Student: The target is a thioredoxin domain-containing protein from the Closterium peracerosum-strigosum-littorale complex: MPGVTNVTSKEQWAEILAGANDDGRTVIVNFTTQRCGASKMISPTFEGFSNKYTDLVFLQVDVDTVENVAEECSISATPTFQVFQGGVKVAELVGARKENLEAFIKRNN

The starting binder is a nanobody: DVQLQESGGGLVQAGGSLRLSCAASGSVSSFVIMGWWRQAPGKEREFVARINLDGNVKLADSVKGRFTISIDSAENTLALQMNRLKPEDTAVYYCFAVGLRIYWGQGTQVTVSS

How does it sit on the target?

Tutor: All structures and binding changes here are computed predictions, not measurements. Numbering runs sequentially along each chain, without an antibody scheme.

The nanobody covers a mostly helical patch. In CDR1, V32 and I33 lie against target E11, A14 and E15. In CDR2, R50 forms salt bridges with target E15 and D22, K58 also pairs with D22, and N52 hydrogen-bonds to E15. Framework W37 and F47 meet target N21 and D22. CDR3 adds packing through V98, L100 and I102, and a salt bridge from R101 to target E72.

Student: Is the predicted effect of G99D on affinity positive, negative, or null?

Tutor: Positive. This CDR3 glycine only grazes target W13 and A14. Aspartate does likewise and also brushes target K10, while binder R101 loses its salt bridge to target E72. The contacts don't explain the gain, though an acid near lysine or a less flexible loop might help. This mutant becomes the parent sequence, on which further substitutions are made.

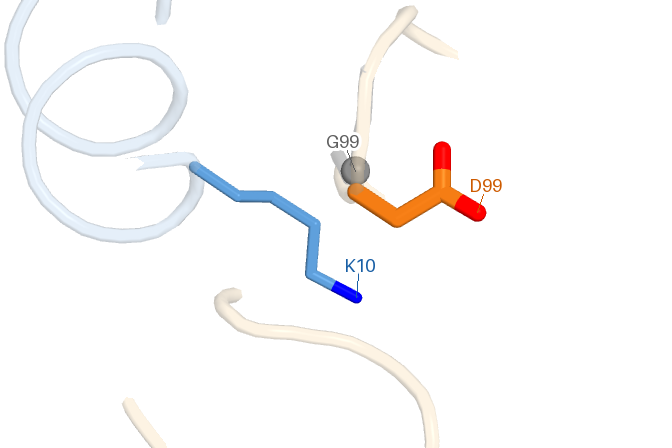
G99D near target K10, with the old side chain gray, the new one orange and target residues blue. In every panel, a dashed line is a polar contact in that particular model; the description keeps to bonds found in a majority of the models.

Student: Is predicted binding preserved in the V32L/R50Y mutant?

Tutor: No, it's greatly reduced. In the parent sequence, V32 rests against target K10, E11 and A14, and R50 pairs with target E15 and D22. The mutant cannot be placed reliably. Removing a positive charge beside those acids is a plausible cause, but the substitutions aren't separated here.

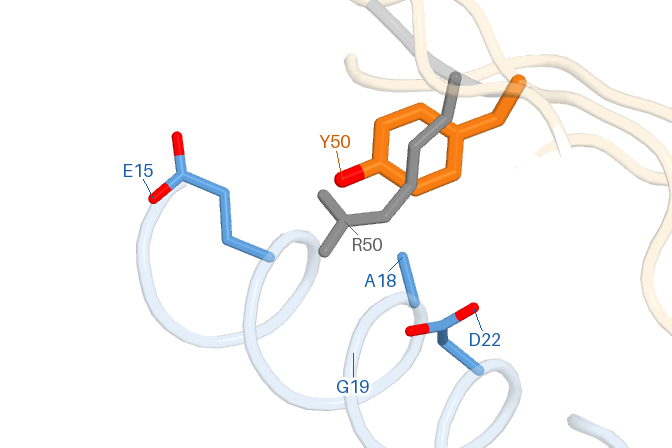
R50Y with target E15, A18, G19 and D22.

Student: True or false: compared with the parent sequence, I33K/D99Y changes binding very little.

Tutor: False; predicted binding deteriorates sharply. Binder I33 lies against target E15, and D99 sits at the interface's edge. Lysine might seem a good partner for E15, but no dependable pose emerges, so either substitution or both could be responsible.

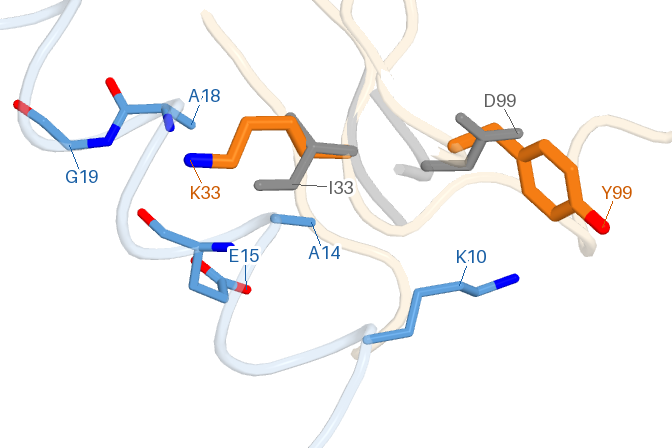
I33K/D99Y laid onto the earlier design's pose, with target K10, A14, E15, A18 and G19.

Student: Does L100F raise affinity, lower it, or leave it alone?

Tutor: Predicted affinity stays about the same. Either CDR3 side chain nestles against target K10, N68, V69 and E72, and the backbone hydrogen bond to target W13 persists, although binder R101 stops packing against E72. The site seems to accept a ring without rewarding it, so leucine stays.

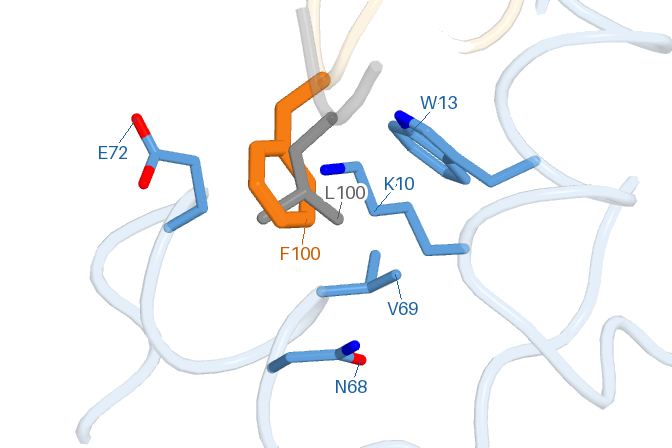
L100F among target K10, W13, N68, V69 and E72.

Student: Does binding hold up with S30N?

Tutor: Yes, it's essentially preserved in the prediction. Serine and asparagine alike only skim target K10 from CDR1, so exchanging these polar groups probably has little to act on. The parent sequence keeps serine.

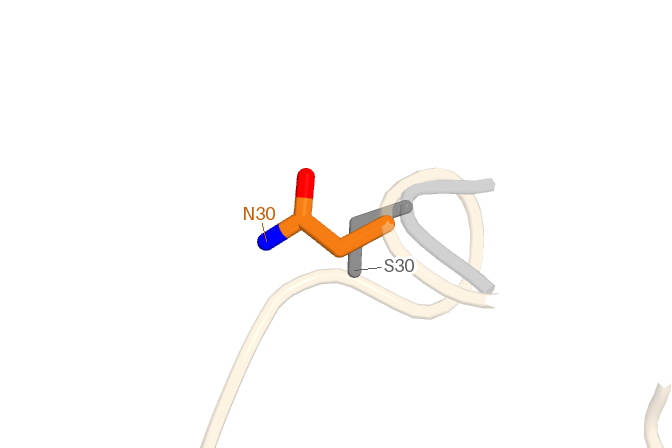
S30N, with no target residue close enough to be drawn.

Student: True or false: R50Y/K58D makes little difference to binding.

Tutor: False; modelled binding falls steeply, and the mutant has no trustworthy placement. Both original CDR2 residues form salt bridges with target D22, and R50 also reaches target E15. Removing one positive charge and reversing the other likely makes the loop a poor match for this acidic surface.

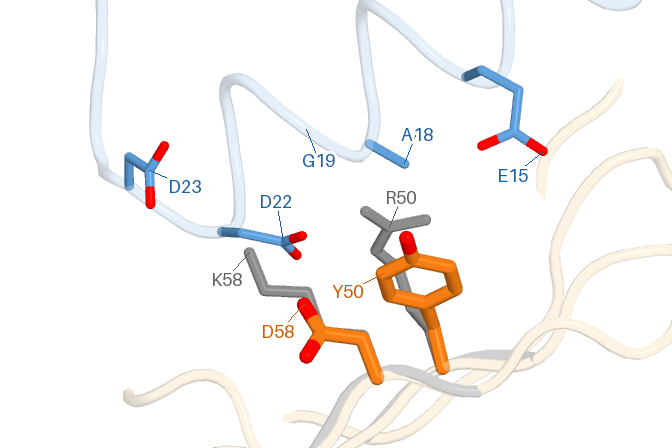
R50Y/K58D laid onto the earlier design's pose, with target E15, A18, G19, D22 and D23.

Student: Is the effect of K58R positive, negative, or null?

Tutor: Null, as predicted affinity hardly moves. Arginine keeps the salt bridge to target D22 and also pairs with target D23. Exposed ion pairs often add little because water competes for the charges, which may apply here. Lysine stays.

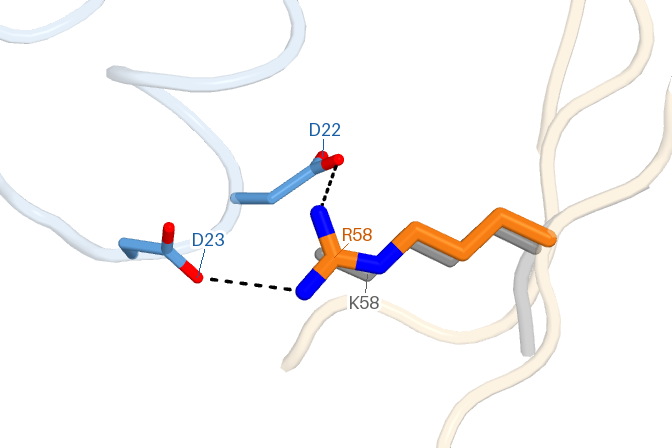
K58R beside target D22 and D23.

Student: Is binding preserved in the R50L mutant?

Tutor: No, it's predicted to be far weaker, with no reliable pose. Leucine could in principle imitate arginine's packing against target A18, but it cannot pair with target E15 or D22. This single substitution suggests that a hydrophobic side chain alone is not enough here.

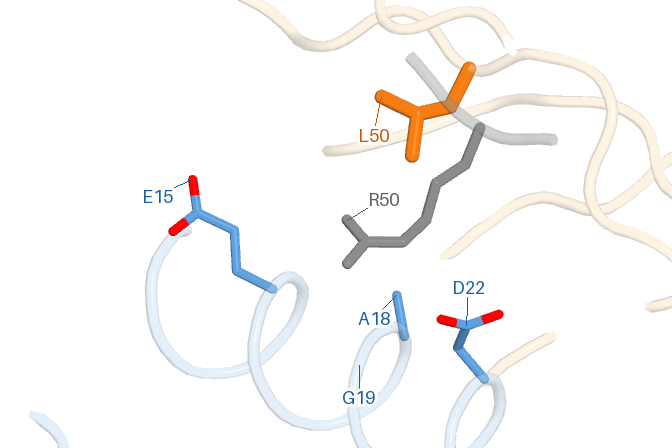
R50L with target E15, A18, G19 and D22.

Student: True or false: V32I changes predicted binding very little.

Tutor: True. Isoleucine covers target K10, E11 and A14 just as valine does. Both are nonpolar and branch close to the backbone, and the extra carbon apparently adds nothing useful. Valine is retained.

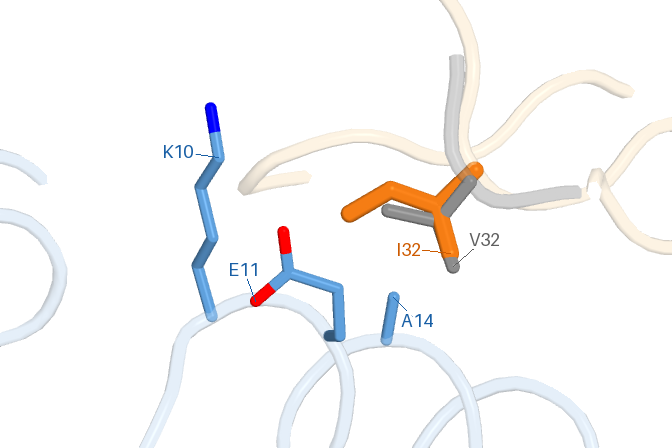
V32I with target K10, E11 and A14.

Student: Which way, if any, does I102F move affinity?

Tutor: Upward, in the prediction. At this CDR3 position, isoleucine touches target N21 and loop residue G87. Phenylalanine keeps those and extends to L17 and A18 on the target helix, probably burying more nonpolar surface. I102F joins G99D in the parent sequence.

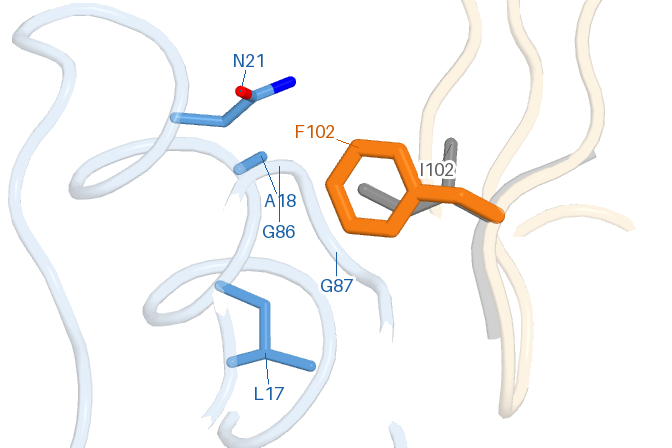
I102F with target L17, A18, N21, G86 and G87.

Student: Does the R50Q mutant retain binding?

Tutor: Computed binding is greatly reduced. Glutamine merely brushes target A18, the salt bridges to target E15 and D22 disappear, and binder I33 loses its packing against target A14. A neutral polar group seems unable to stand in for arginine's charge and reach.

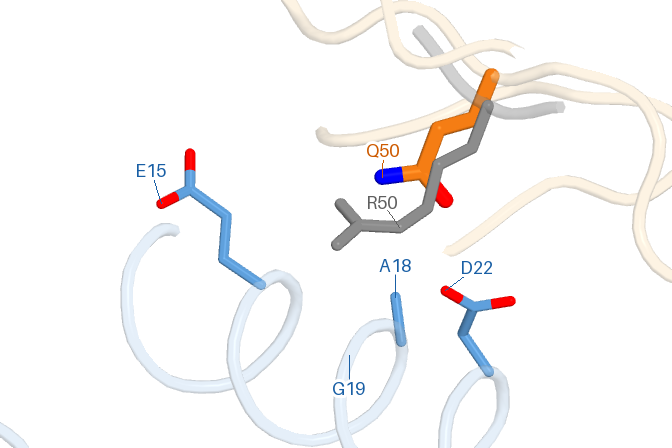
R50Q with target E15, A18, G19 and D22.

Student: True or false: L100D leaves binding much as it is.

Tutor: False; predicted binding drops a long way, and the complex becomes uncertain. Leucine fits against target K10, N68, V69 and E72. Aspartate would offer less nonpolar surface and bring a negative charge toward V69 and E72, which could explain why it fares so differently from phenylalanine.

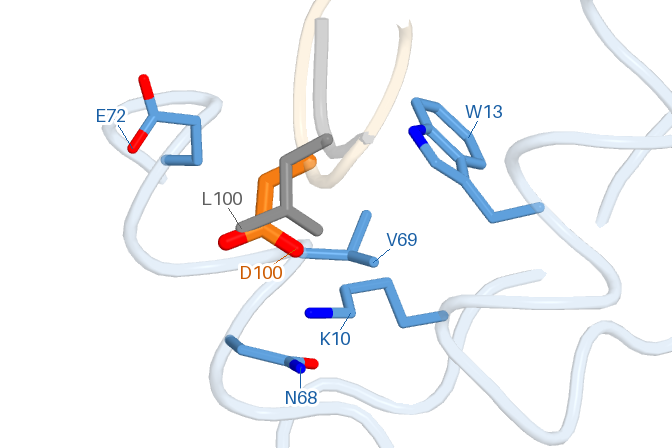
L100D among target K10, W13, N68, V69 and E72.

Student: Is the expected effect of V32D on affinity positive, negative, or null?

Tutor: Negative. Aspartate still lies against target E11 and A14 and gains a salt bridge to target K10, while binder R101 regains its bridge to target E72. But the new acid sits close to the like-charged E11. That repulsion, with the cost of shedding water, may outweigh the new pairs.

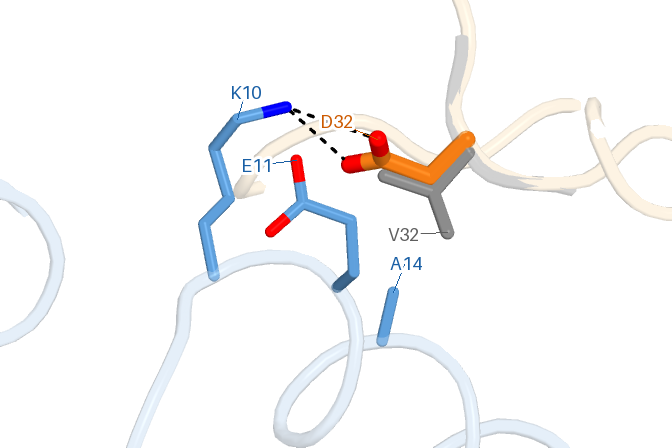
V32D with target K10, E11 and A14.

Student: Is binding maintained with V32P?

Tutor: No, it's predicted to weaken. Proline keeps contact with target E11 and A14 but loses K10. Target A18 also gains contact with binder I33 and loses it with F102. Proline's constrained backbone may shift how CDR1 sits.

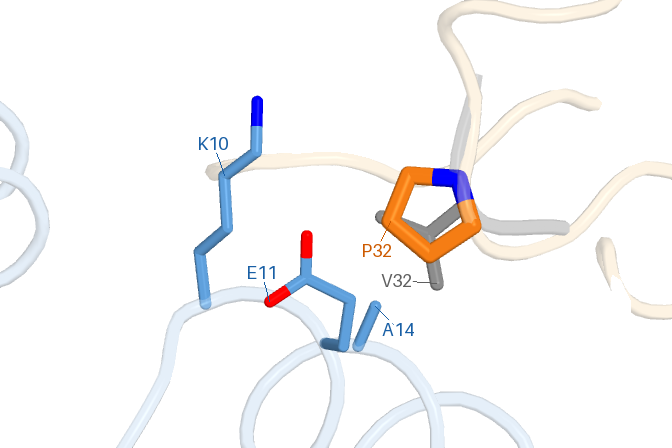
V32P with target K10, E11 and A14.

Student: True or false: I33V/L53N has little effect on binding.

Tutor: False; predicted binding improves. In CDR1, valine lies against target E15 and A18, where isoleucine meets A14 and E15. Position 53 in CDR2 has no lasting target contact either way. Binder R101 recovers its salt bridge to target E72, and R50 comes off target A18. A subtle reseating is possible, but neither substitution can be credited alone. Both enter the parent sequence.

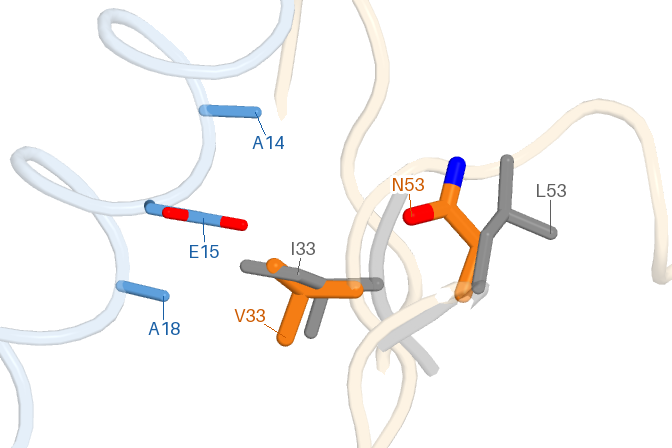
I33V/L53N with target A14, E15 and A18.

Student: On this parent sequence, is R50Q positive, negative, or null for predicted affinity?

Tutor: Negative. Arginine now packs and pairs with target D22, whereas glutamine only grazes target A18 and D22. The loss is smaller than before, perhaps because R50 no longer has a bridge to target E15 to give up.

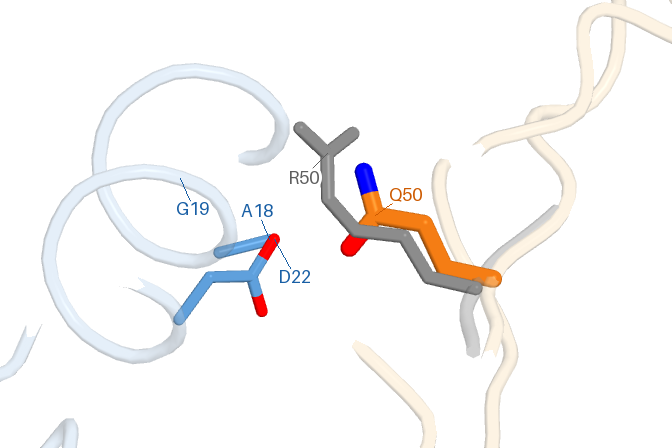
R50Q with target A18, G19 and D22.

Student: Is binding preserved in the F102L mutant?

Tutor: No, modelled binding is reduced. Leucine keeps target G87 but loses the ring's contacts with L17, A18 and N21. Together with the isoleucine comparison, this suggests that size and shape matter here beyond hydrophobicity.

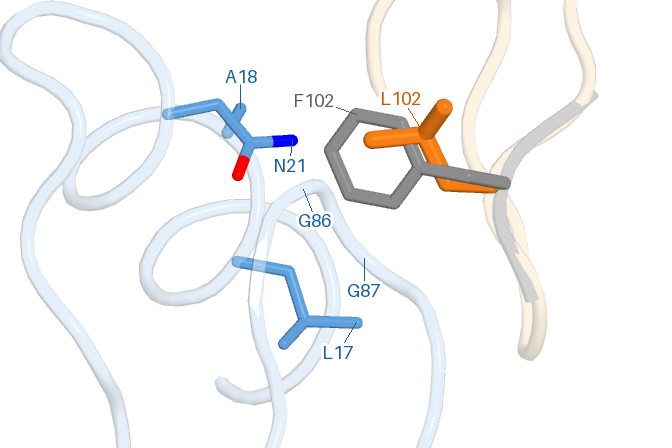
F102L with target L17, A18, N21, G86 and G87.

Student: True or false: D99E hardly alters expected binding.

Tutor: True. The longer glutamate packs against target K10 and forms a salt bridge with it, where aspartate only comes near. Restraining a flexible side chain may offset that gain. Aspartate stays.

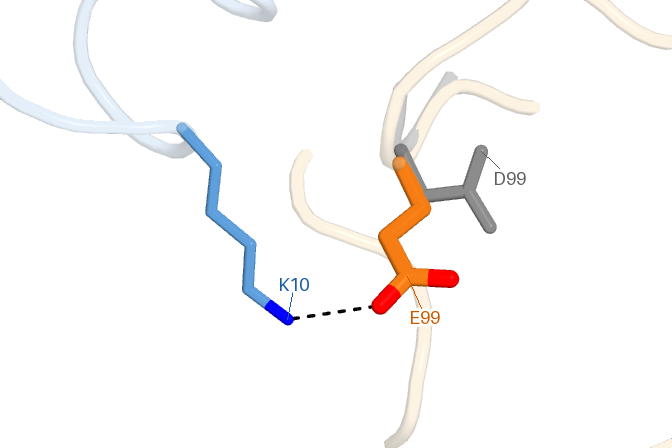
D99E near target K10.

Student: Does S30H help affinity, hurt it, or neither?

Tutor: Neither, according to the prediction. Histidine makes only glancing contact with target K10, as serine and asparagine do, consistent with a peripheral position. The parent sequence is unchanged.

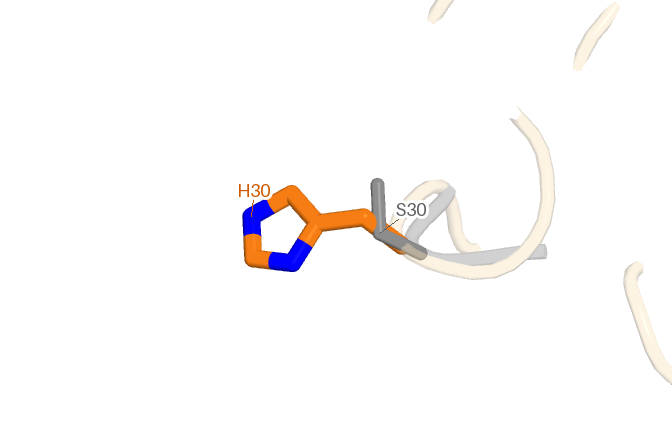
S30H, with no target residue close enough to be drawn.

Student: Which design comes out best overall?

Tutor: The one carrying I33V/L53N/G99D/I102F, which has a confidently modelled interface and is predicted to bind far better than the start: DVQLQESGGGLVQAGGSLRLSCAASGSVSSFVVMGWWRQAPGKEREFVARINNDGNVKLADSVKGRFTISIDSAENTLALQMNRLKPEDTAVYYCFAVDLRFYWGQGTQVTVSS

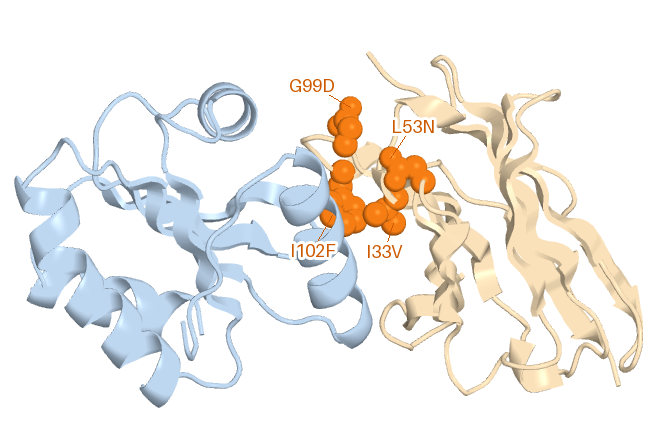
The whole final complex, with the target pale blue, the binder pale orange and side chains that differ from the start as orange spheres.

Student: What does this target want from a binder?

Tutor: The predictions favor positive charge facing target D22: arginine at binder position 50, and lysine or arginine at 58. In CDR3, they favor leucine or phenylalanine at 100, against target V69 and its neighbors, and phenylalanine at 102, spanning target L17, A18, N21 and G87. Either acid suits position 99, near target K10.

In CDR1, they favor valine or isoleucine at 32, while valine at 33 is supported only together with asparagine at 53. Position 30 tolerates the substitutions tried. Binder W37, F47, N52, V98 and R101 also contact the target, but their importance is untested.

The predictions argue against neutral replacements for R50, aspartate at 100, aspartate or proline at 32, and a smaller aliphatic side chain at 102. They also caution against choosing a substitution just because it adds a salt bridge.